A phenylalanine in a loop of the target, a minor tail protein from Thalassospira, gathers side chains from both chains of the starting antibody Fv. Elsewhere in the site, glutamates face VH arginines. All structures and binding outcomes here are computed, not measured.

Target: MSITRTTHRTVTFFHPFHLPGHPGLLSPGEYEVDTNEKLDPDAAMRSYIKLECHVHLWAEEDQVDGNDVLTVAPQTLEAALALDSDPLREDERNRMIKSFGGRPTDNAAA

Starting Fv: VH: QVQLQQSAAELARPGASVKMSCKASGYTFTSRHMHWIKQRPGQGLEWIGYIPTGEGSAEYNQKFRDKTTLTADKSSSTAYMQLSSLTSEDSAVYYCARLDRRALALGYWGQGTLVTVSA VL: QAVVTQESALTTSPGETVTLTCRSSTGAIGEDHGINWVQEKPDHLFTGLIGGTDKRLPGVPARFSGSLIGDKAALTITGAQTEDEAIYFCALYYGPYLVFGGGTKLTVL

Predicted complex (target, then binder):
Amino acid sequence: MSITRTTHRTVTFFHPFHLPGHPGLLSPGEYEVDTNEKLDPDAAMRSYIKLECHVHLWAEEDQVDGNDVLTVAPQTLEAALALDSDPLREDERNRMIKSFGGRPTDNAAA
Amino acid sequence: QVQLQQSAAELARPGASVKMSCKASGYTFTSRHMHWIKQRPGQGLEWIGYIPTGEGSAEYNQKFRDKTTLTADKSSSTAYMQLSSLTSEDSAVYYCARLDRRALALGYWGQGTLVTVSA
Amino acid sequence: QAVVTQESALTTSPGETVTLTCRSSTGAIGEDHGINWVQEKPDHLFTGLIGGTDKRLPGVPARFSGSLIGDKAALTITGAQTEDEAIYFCALYYGPYLVFGGGTKLTVL
Repeated sequence: MSITRTTHRTVTFFHPFHLPGHPGLLSPGEYEVDTNEKLDPDAAMRSYIKLECHVHLWAEEDQVDGNDVLTVAPQTLEAALALDSDPLREDERNRMIKSFGGRPTDNAAA
Repeated sequence: QVQLQQSAAELARPGASVKMSCKASGYTFTSRHMHWIKQRPGQGLEWIGYIPTGEGSAEYNQKFRDKTTLTADKSSSTAYMQLSSLTSEDSAVYYCARLDRRALALGYWGQGTLVTVSA
Repeated sequence: QAVVTQESALTTSPGETVTLTCRSSTGAIGEDHGINWVQEKPDHLFTGLIGGTDKRLPGVPARFSGSLIGDKAALTITGAQTEDEAIYFCALYYGPYLVFGGGTKLTVL
């Protein structure tokens, strides 16, 4: 039997970005992320193993209707955040952005 | 309705420290970072940095890294900025601001806290 | 070290269309700069207008629109009103760092 928990954080993307489950670019912004974790049964110290991340795609401020949610592996989210923030990878980031048409395709504005 | 209520004006001497507050209401405090902006007459607006109001470490403009300390208290929905080693260059109005969820827009601003540094 | 430049002042009349511009010393402004526009009214009353180049924030009148024009970002007020008299700042992201323009004072006579 596994002991599990969910941790919550808000992350920032400063550039258009891509995550699996969305067909194109997502808008820059602040995104709430829930991470499901399980207690590592083999660790000498209390530690948790990350299972999956749920990235909430809010359409409007404080909207309570069904949010679009992207479920991604933790390493996929961290790789996207790393590409977003690394000044030495600007060319790689720009190529990714261009490959999706250069503009976000989510419903961030009405 | 989102509101950011800032603490009262500060009068301080050179070399002292001041700590100002920004109390948030009308939204889930931990869902958004709190940004801080400095406005001096003739200097325009300067971004100081932000503090994650949940988990995470503050991000600072390098110019202000040694001058400012950003903190947050989840239980009171209040963000704080401390200015240390005050000089006349620190006399300004300081704003807290929160992004709108969409597109990194500074949608919601506090009323500002005036800091006056004089001998 | 980016410098963001705006017109220092513009004058318009009620009902006219006016365009404010925002230029970066680093080159052409693009979608990747998270262009946003902020209004300052008397007594330091700041509100956000536009984010992501062209996305109006909730409650912002439809006469405000944002765009990219050539190398610059633009805020257009179509049918200016007297209450639009204010200072308008553009702001650009360079990674996590936000850089403000110097602001444009709009007078509506």

Numbering is sequential along each chain. Binder residues are marked VH or VL, and unmarked ones belong to the target. The template is the best design so far.

## Mutant 1

In VH G54->R/A103->N/G107->Q, neither glycine has a steady contact, while the alanine, in CDR-H3, pairs backbones with P28. Our calculations indicate little effect on complex formation, so the template stays. VH R54 only grazes H8, R9, T10 and E32, and the other new residues also make scant contact.

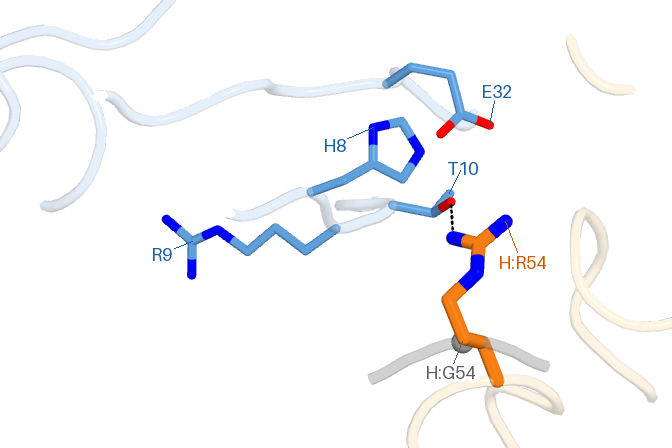
VH G54->R near H8, R9, T10 and E32, with the old side chain gray, the new orange and the target blue. The close-ups each come from a single predicted structure, whose polar contacts are dashed; some don't hold up in repeat predictions, and the text doesn't count them.

## Mutant 2

VH R101->Y/A103->F with VL P96->V changes an arginine that salt-bridges E32 and lies against W58, the alanine at P28, and a proline on F14. The prediction is a large regression. No reliable pose emerges; aromatics may suit this acidic surface poorly.

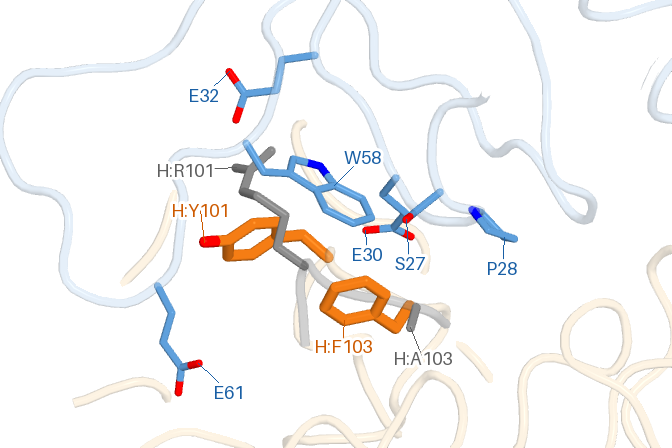
VH R101->Y/A103->F with S27, P28, E30, E32, W58 and E61.

## Mutant 3

VH R101->H with VL D32->Q/K55->R alters that arginine again, an aspartate skimming F14, H15 and P16, and a lysine against A108 and A109. According to the prediction, binding is far worse, without a trustworthy pose. The shared loss of VH R101 is suspicious, though neither mutant isolates it.

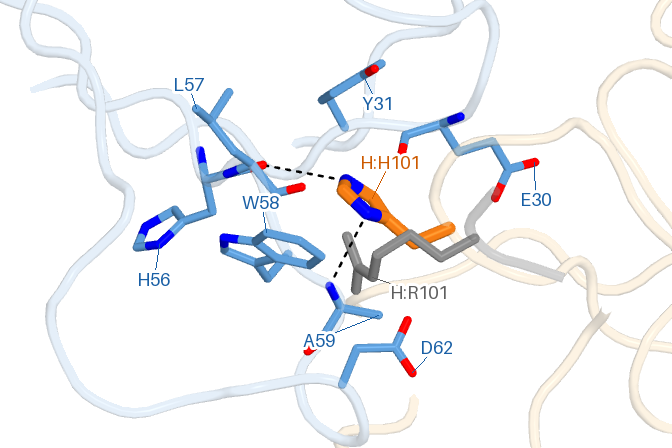
VH R101->H near E30, W58 and D62.

## Mutant 4

VH D100->T/A103->N with VL D32->Y replaces an aspartate close to the like-charged E61, the alanine at P28, and the aspartate near P16. The predicted call is enhanced binding, and this becomes the template.

VL Y32 packs against P16 and helical N94 and I97. VH N103 keeps the P28 bond, and VH R101 gains a backbone pairing with E30. Added aromatic packing and relief of repulsion at VH 100 plausibly both help.

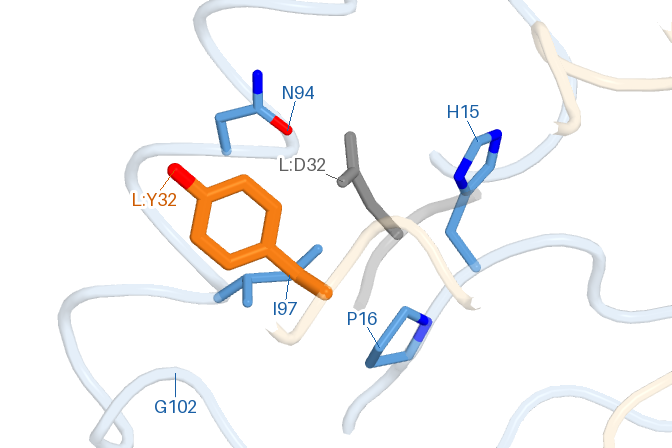
VL D32->Y with H15, P16, N94 and I97.

## Mutant 5

VH R102->S with VL Y32->T/Y93->K replaces an arginine now salt-bridged to D106 and the tyrosines on P16 and F14. Given these, the binder will likely bind far worse. The model finds no dependable pose, perhaps because several anchors go at once.

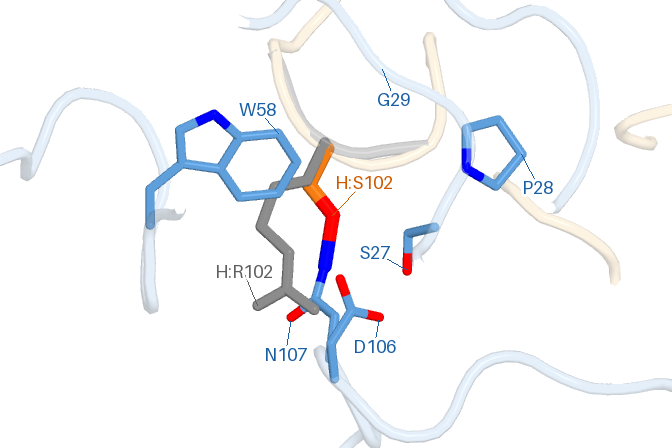
VH R102->S near S27, W58, D106 and N107.

## Mutant 6

VH H33->K/Y50->I with VL Y32->T changes a histidine hydrogen-bonded to T12 and resting on E30, plus tyrosines on F14 and P16. The target should find this a much looser partner. The pose shifts: VH K33 hardly reaches E30, VH I50 loses F14, and VL T32 makes only a backbone-mediated bond to H15. The smaller side chains probably cannot replace the rings.

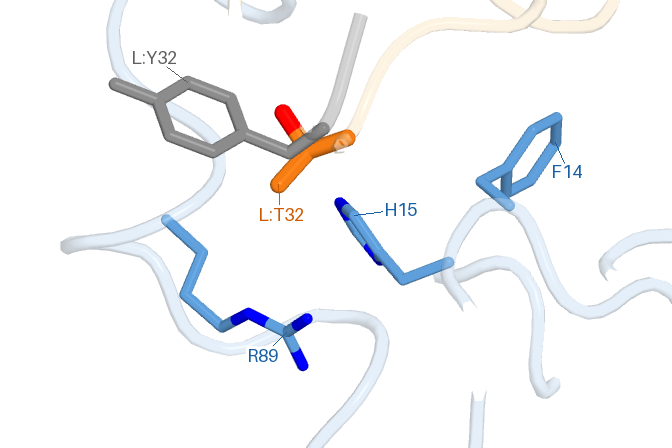
VL Y32->T near F14, H15 and R89, with the old binder laid onto the new pose.

## Mutant 7

VH S31->T/P52->T/R102->K involves a serine with a backbone-mediated bond to T10, a proline without steady contact, and the arginine at D106. Calculations indicate more favorable complex formation, making this the template.

VH T31 keeps T10 and packs on E32, while VH T52 stays unengaged. VH K102 trades the salt bridge for packing on S27, W58 and A108, so its long aliphatic stem may be useful here.

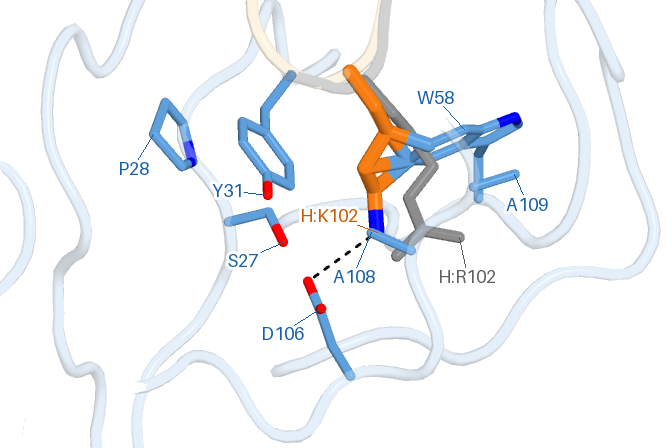
VH R102->K with S27, W58, D106 and A108.

## Mutant 8

VH G54->R/L99->T with VL G34->V changes two glycines without steady contacts and a leucine brushing E30 and E61. The prediction is essentially no change, and the template stands.

VH R54 now salt-bridges E32 and hydrogen-bonds T10, VH T99 bonds E30, and VL V34 meets P28. However, VH T31 and H33 lose contacts with T10, and VH E55 with R9, so gains and losses may cancel.

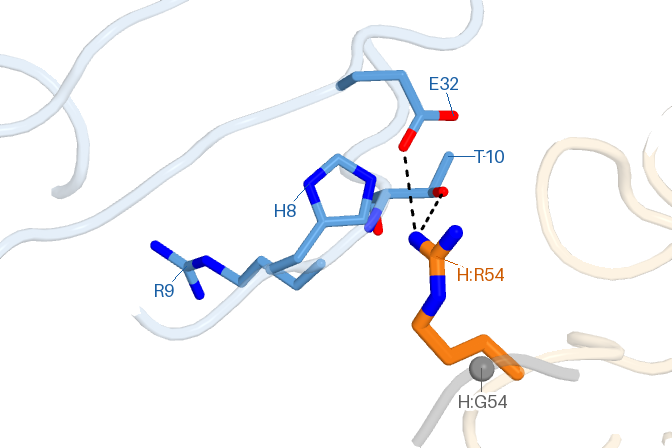
VH G54->R with H8, R9, T10 and E32.

## Mutant 9

VH R32->Q/E55->N/R101->N replaces an arginine bridging E32, a glutamate against R9, and the arginine contacting E30, W58, E61 and Q63. This variant is predicted to bind worse. VH N101 preserves most contacts, but VH Q32 has no salt bridge and VH N55 leaves R9. Weaker charge complementarity is a likely cause.

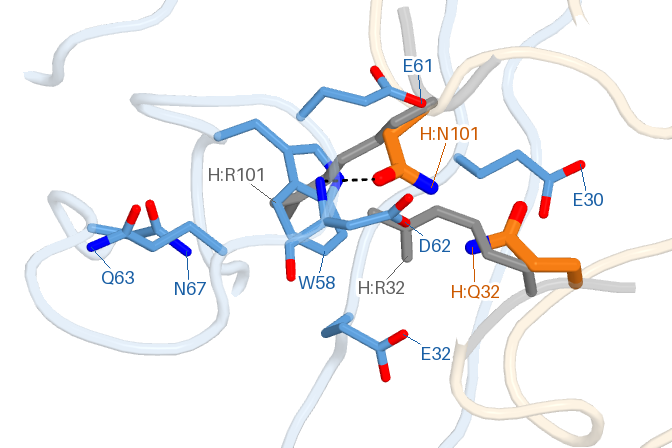
VH R32->Q/R101->N with E30, E32, W58, E61 and D62.

## Mutant 10

VH H33->N/G107->Q/Y108->K changes the histidine on T10 and E30, an unengaged glycine, and a tyrosine grazing E61 and D62. The computed call is stronger binding, and all three carry forward.

VH N33 hydrogen-bonds T12 and keeps E30, VH R32 gains a salt bridge to E30, and VH Y50 packs on F14. The compact amide seems to fit these strands. VH Q107 and K108 make no steady contact, though the added charge could favor the acidic surface.

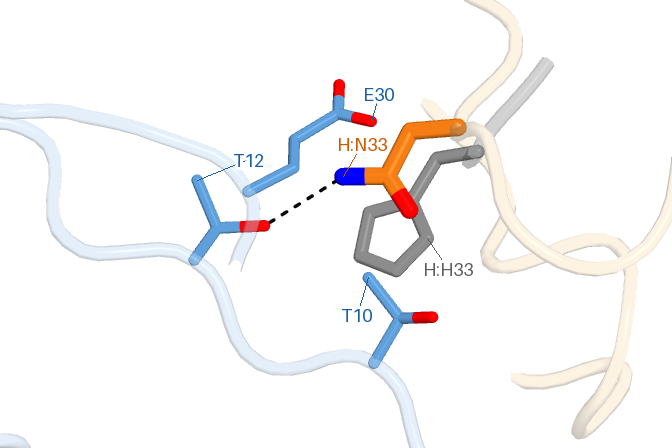
VH H33->N with T10, T12 and E30.

## Mutant 11

VH N33->Q with VL D54->N/K55->H alters the asparagine at T12 and E30, an aspartate skimming A109 and A110, and a lysine holding N107 and A108. Binding will likely be worse, so the template remains. VH Q33 keeps both bonds, but VH T31 loses T10 and E32, and VL H55 only brushes the target's C-terminal stretch. The longer amide may displace its neighbors.

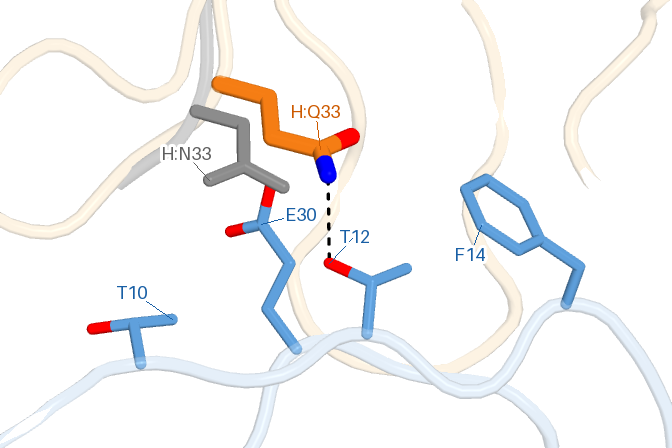
VH N33->Q with T10, T12, F14 and E30.

## Mutant 12

VH N33->S/N103->D with VL Y94->L changes that same asparagine, another bonded to P28 and N107, and a tyrosine marginally touching H15 and E90. We expect a looser partner. VH S33 bonds E30 but misses T12, VH D103 keeps P28 but drops N107, and VL L94 remains marginal. The lost hydrogen bonds probably contribute.

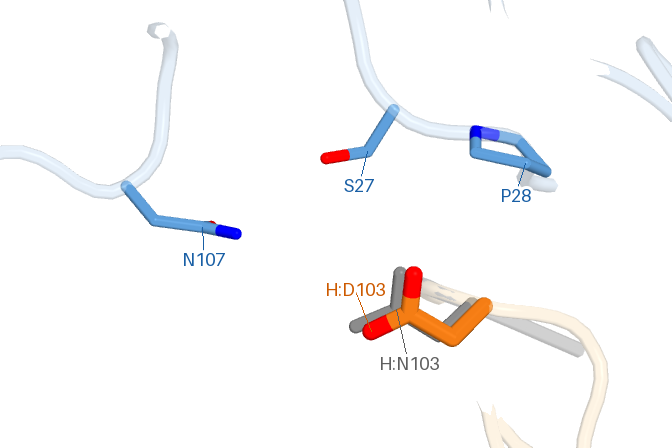
VH N103->D with S27, P28 and N107.

## Mutant 13

VH E55->Y/L99->K with VL Y32->N replaces the glutamate on R9 and T10, a leucine grazing E30, and the tyrosine on H15, P16, N94 and I97. Calculations indicate that complex formation is strongly disfavored. With no credible pose, contacts cannot tell us why.

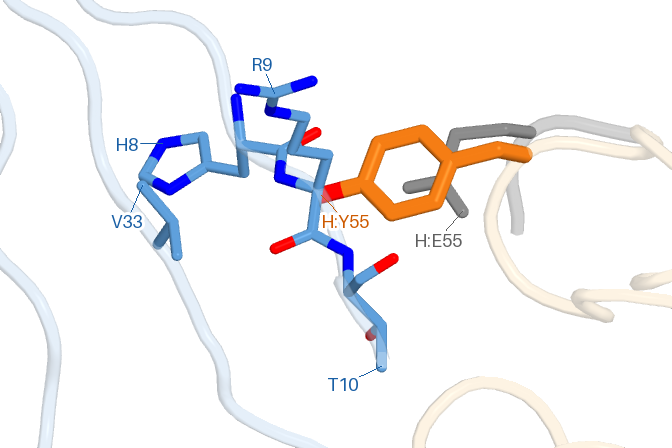
VH E55->Y near H8, R9 and T10, with the variant laid onto the earlier design's pose.

## Mutant 14

VH R98->S/T100->N/N103->Q alters an arginine barely reaching E61, the threonine against it, and the asparagine at P28 and N107. The prediction is a steep regression. VH N100 leaves E61, and VH Q103 keeps P28 but exchanges N107 for A110. VH T31 and R32 lose contacts too, suggesting that this part of CDR-H3 helps position CDR-H1.

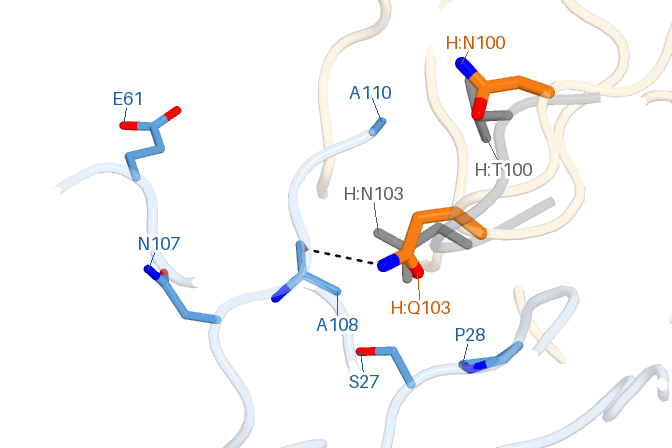
VH T100->N/N103->Q with P28, E61, N107 and A110.

## Mutant 15

VH R101->K with VL Y32->K/Y93->K puts lysines in place of the arginine on E30, W58 and E61 and the tyrosines on P16 and F14. Predicted binding is worse. VH K101 retains most contacts and VL K32 salt-bridges E90, but VL K93 leaves F14. The new ion pair apparently cannot repay the lost aromatic packing.

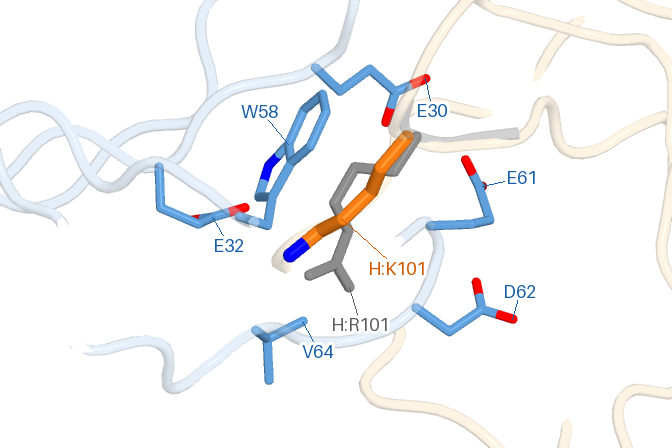
VH R101->K with E30, W58, E61 and D62.

## What the target wants

Mutant 10 is the best design, predicted to bind far better than the start, with a confidently modelled interface. It carries VH S31->T/H33->N/P52->T/D100->T/R102->K/A103->N/G107->Q/Y108->K and VL D32->Y.

Its sequence: VH: QVQLQQSAAELARPGASVKMSCKASGYTFTTRNMHWIKQRPGQGLEWIGYITTGEGSAEYNQKFRDKTTLTADKSSSTAYMQLSSLTSEDSAVYYCARLTRKNLALQKWGQGTLVTVSA VL: QAVVTQESALTTSPGETVTLTCRSSTGAIGEYHGINWVQEKPDHLFTGLIGGTDKRLPGVPARFSGSLIGDKAALTITGAQTEDEAIYFCALYYGPYLVFGGGTKLTVL

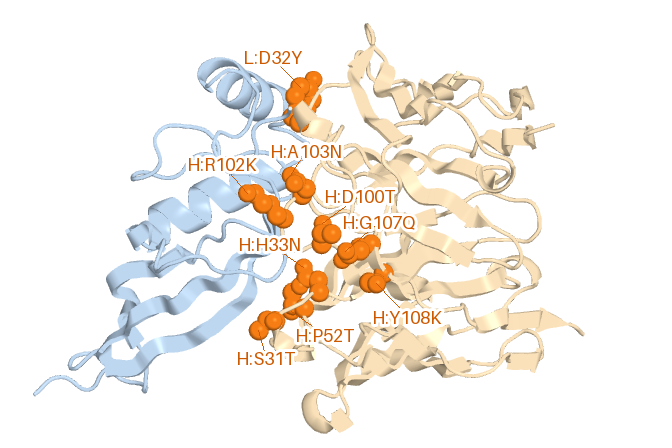
The final complex, target pale blue and binder pale orange, with side chains that differ from the start as orange spheres.

Mutations always came in groups, so individual preferences are inferences. The predictions favor VH R32 facing E30, E61 and D62, neutral VH T100 beside E61, and long basic VH R101 and K102 along W58. They favor compact polar residues: VH T31 at T10, VH N33 at T12 and E30, and VH N103 at P28 and N107. VH E55 suits R9, and VL K55 the C-terminal stretch. F14 takes nonpolar packing from VH Y50 and L104 and VL Y93 and P96, while VL Y32 covers P16, N94 and I97.

They disfavor mutants that replace those tyrosines or VH R101, or resize either asparagine. Extra contacts near VH 54 bring no predicted gain, and a new salt bridge seems a poor trade for a well-packed ring.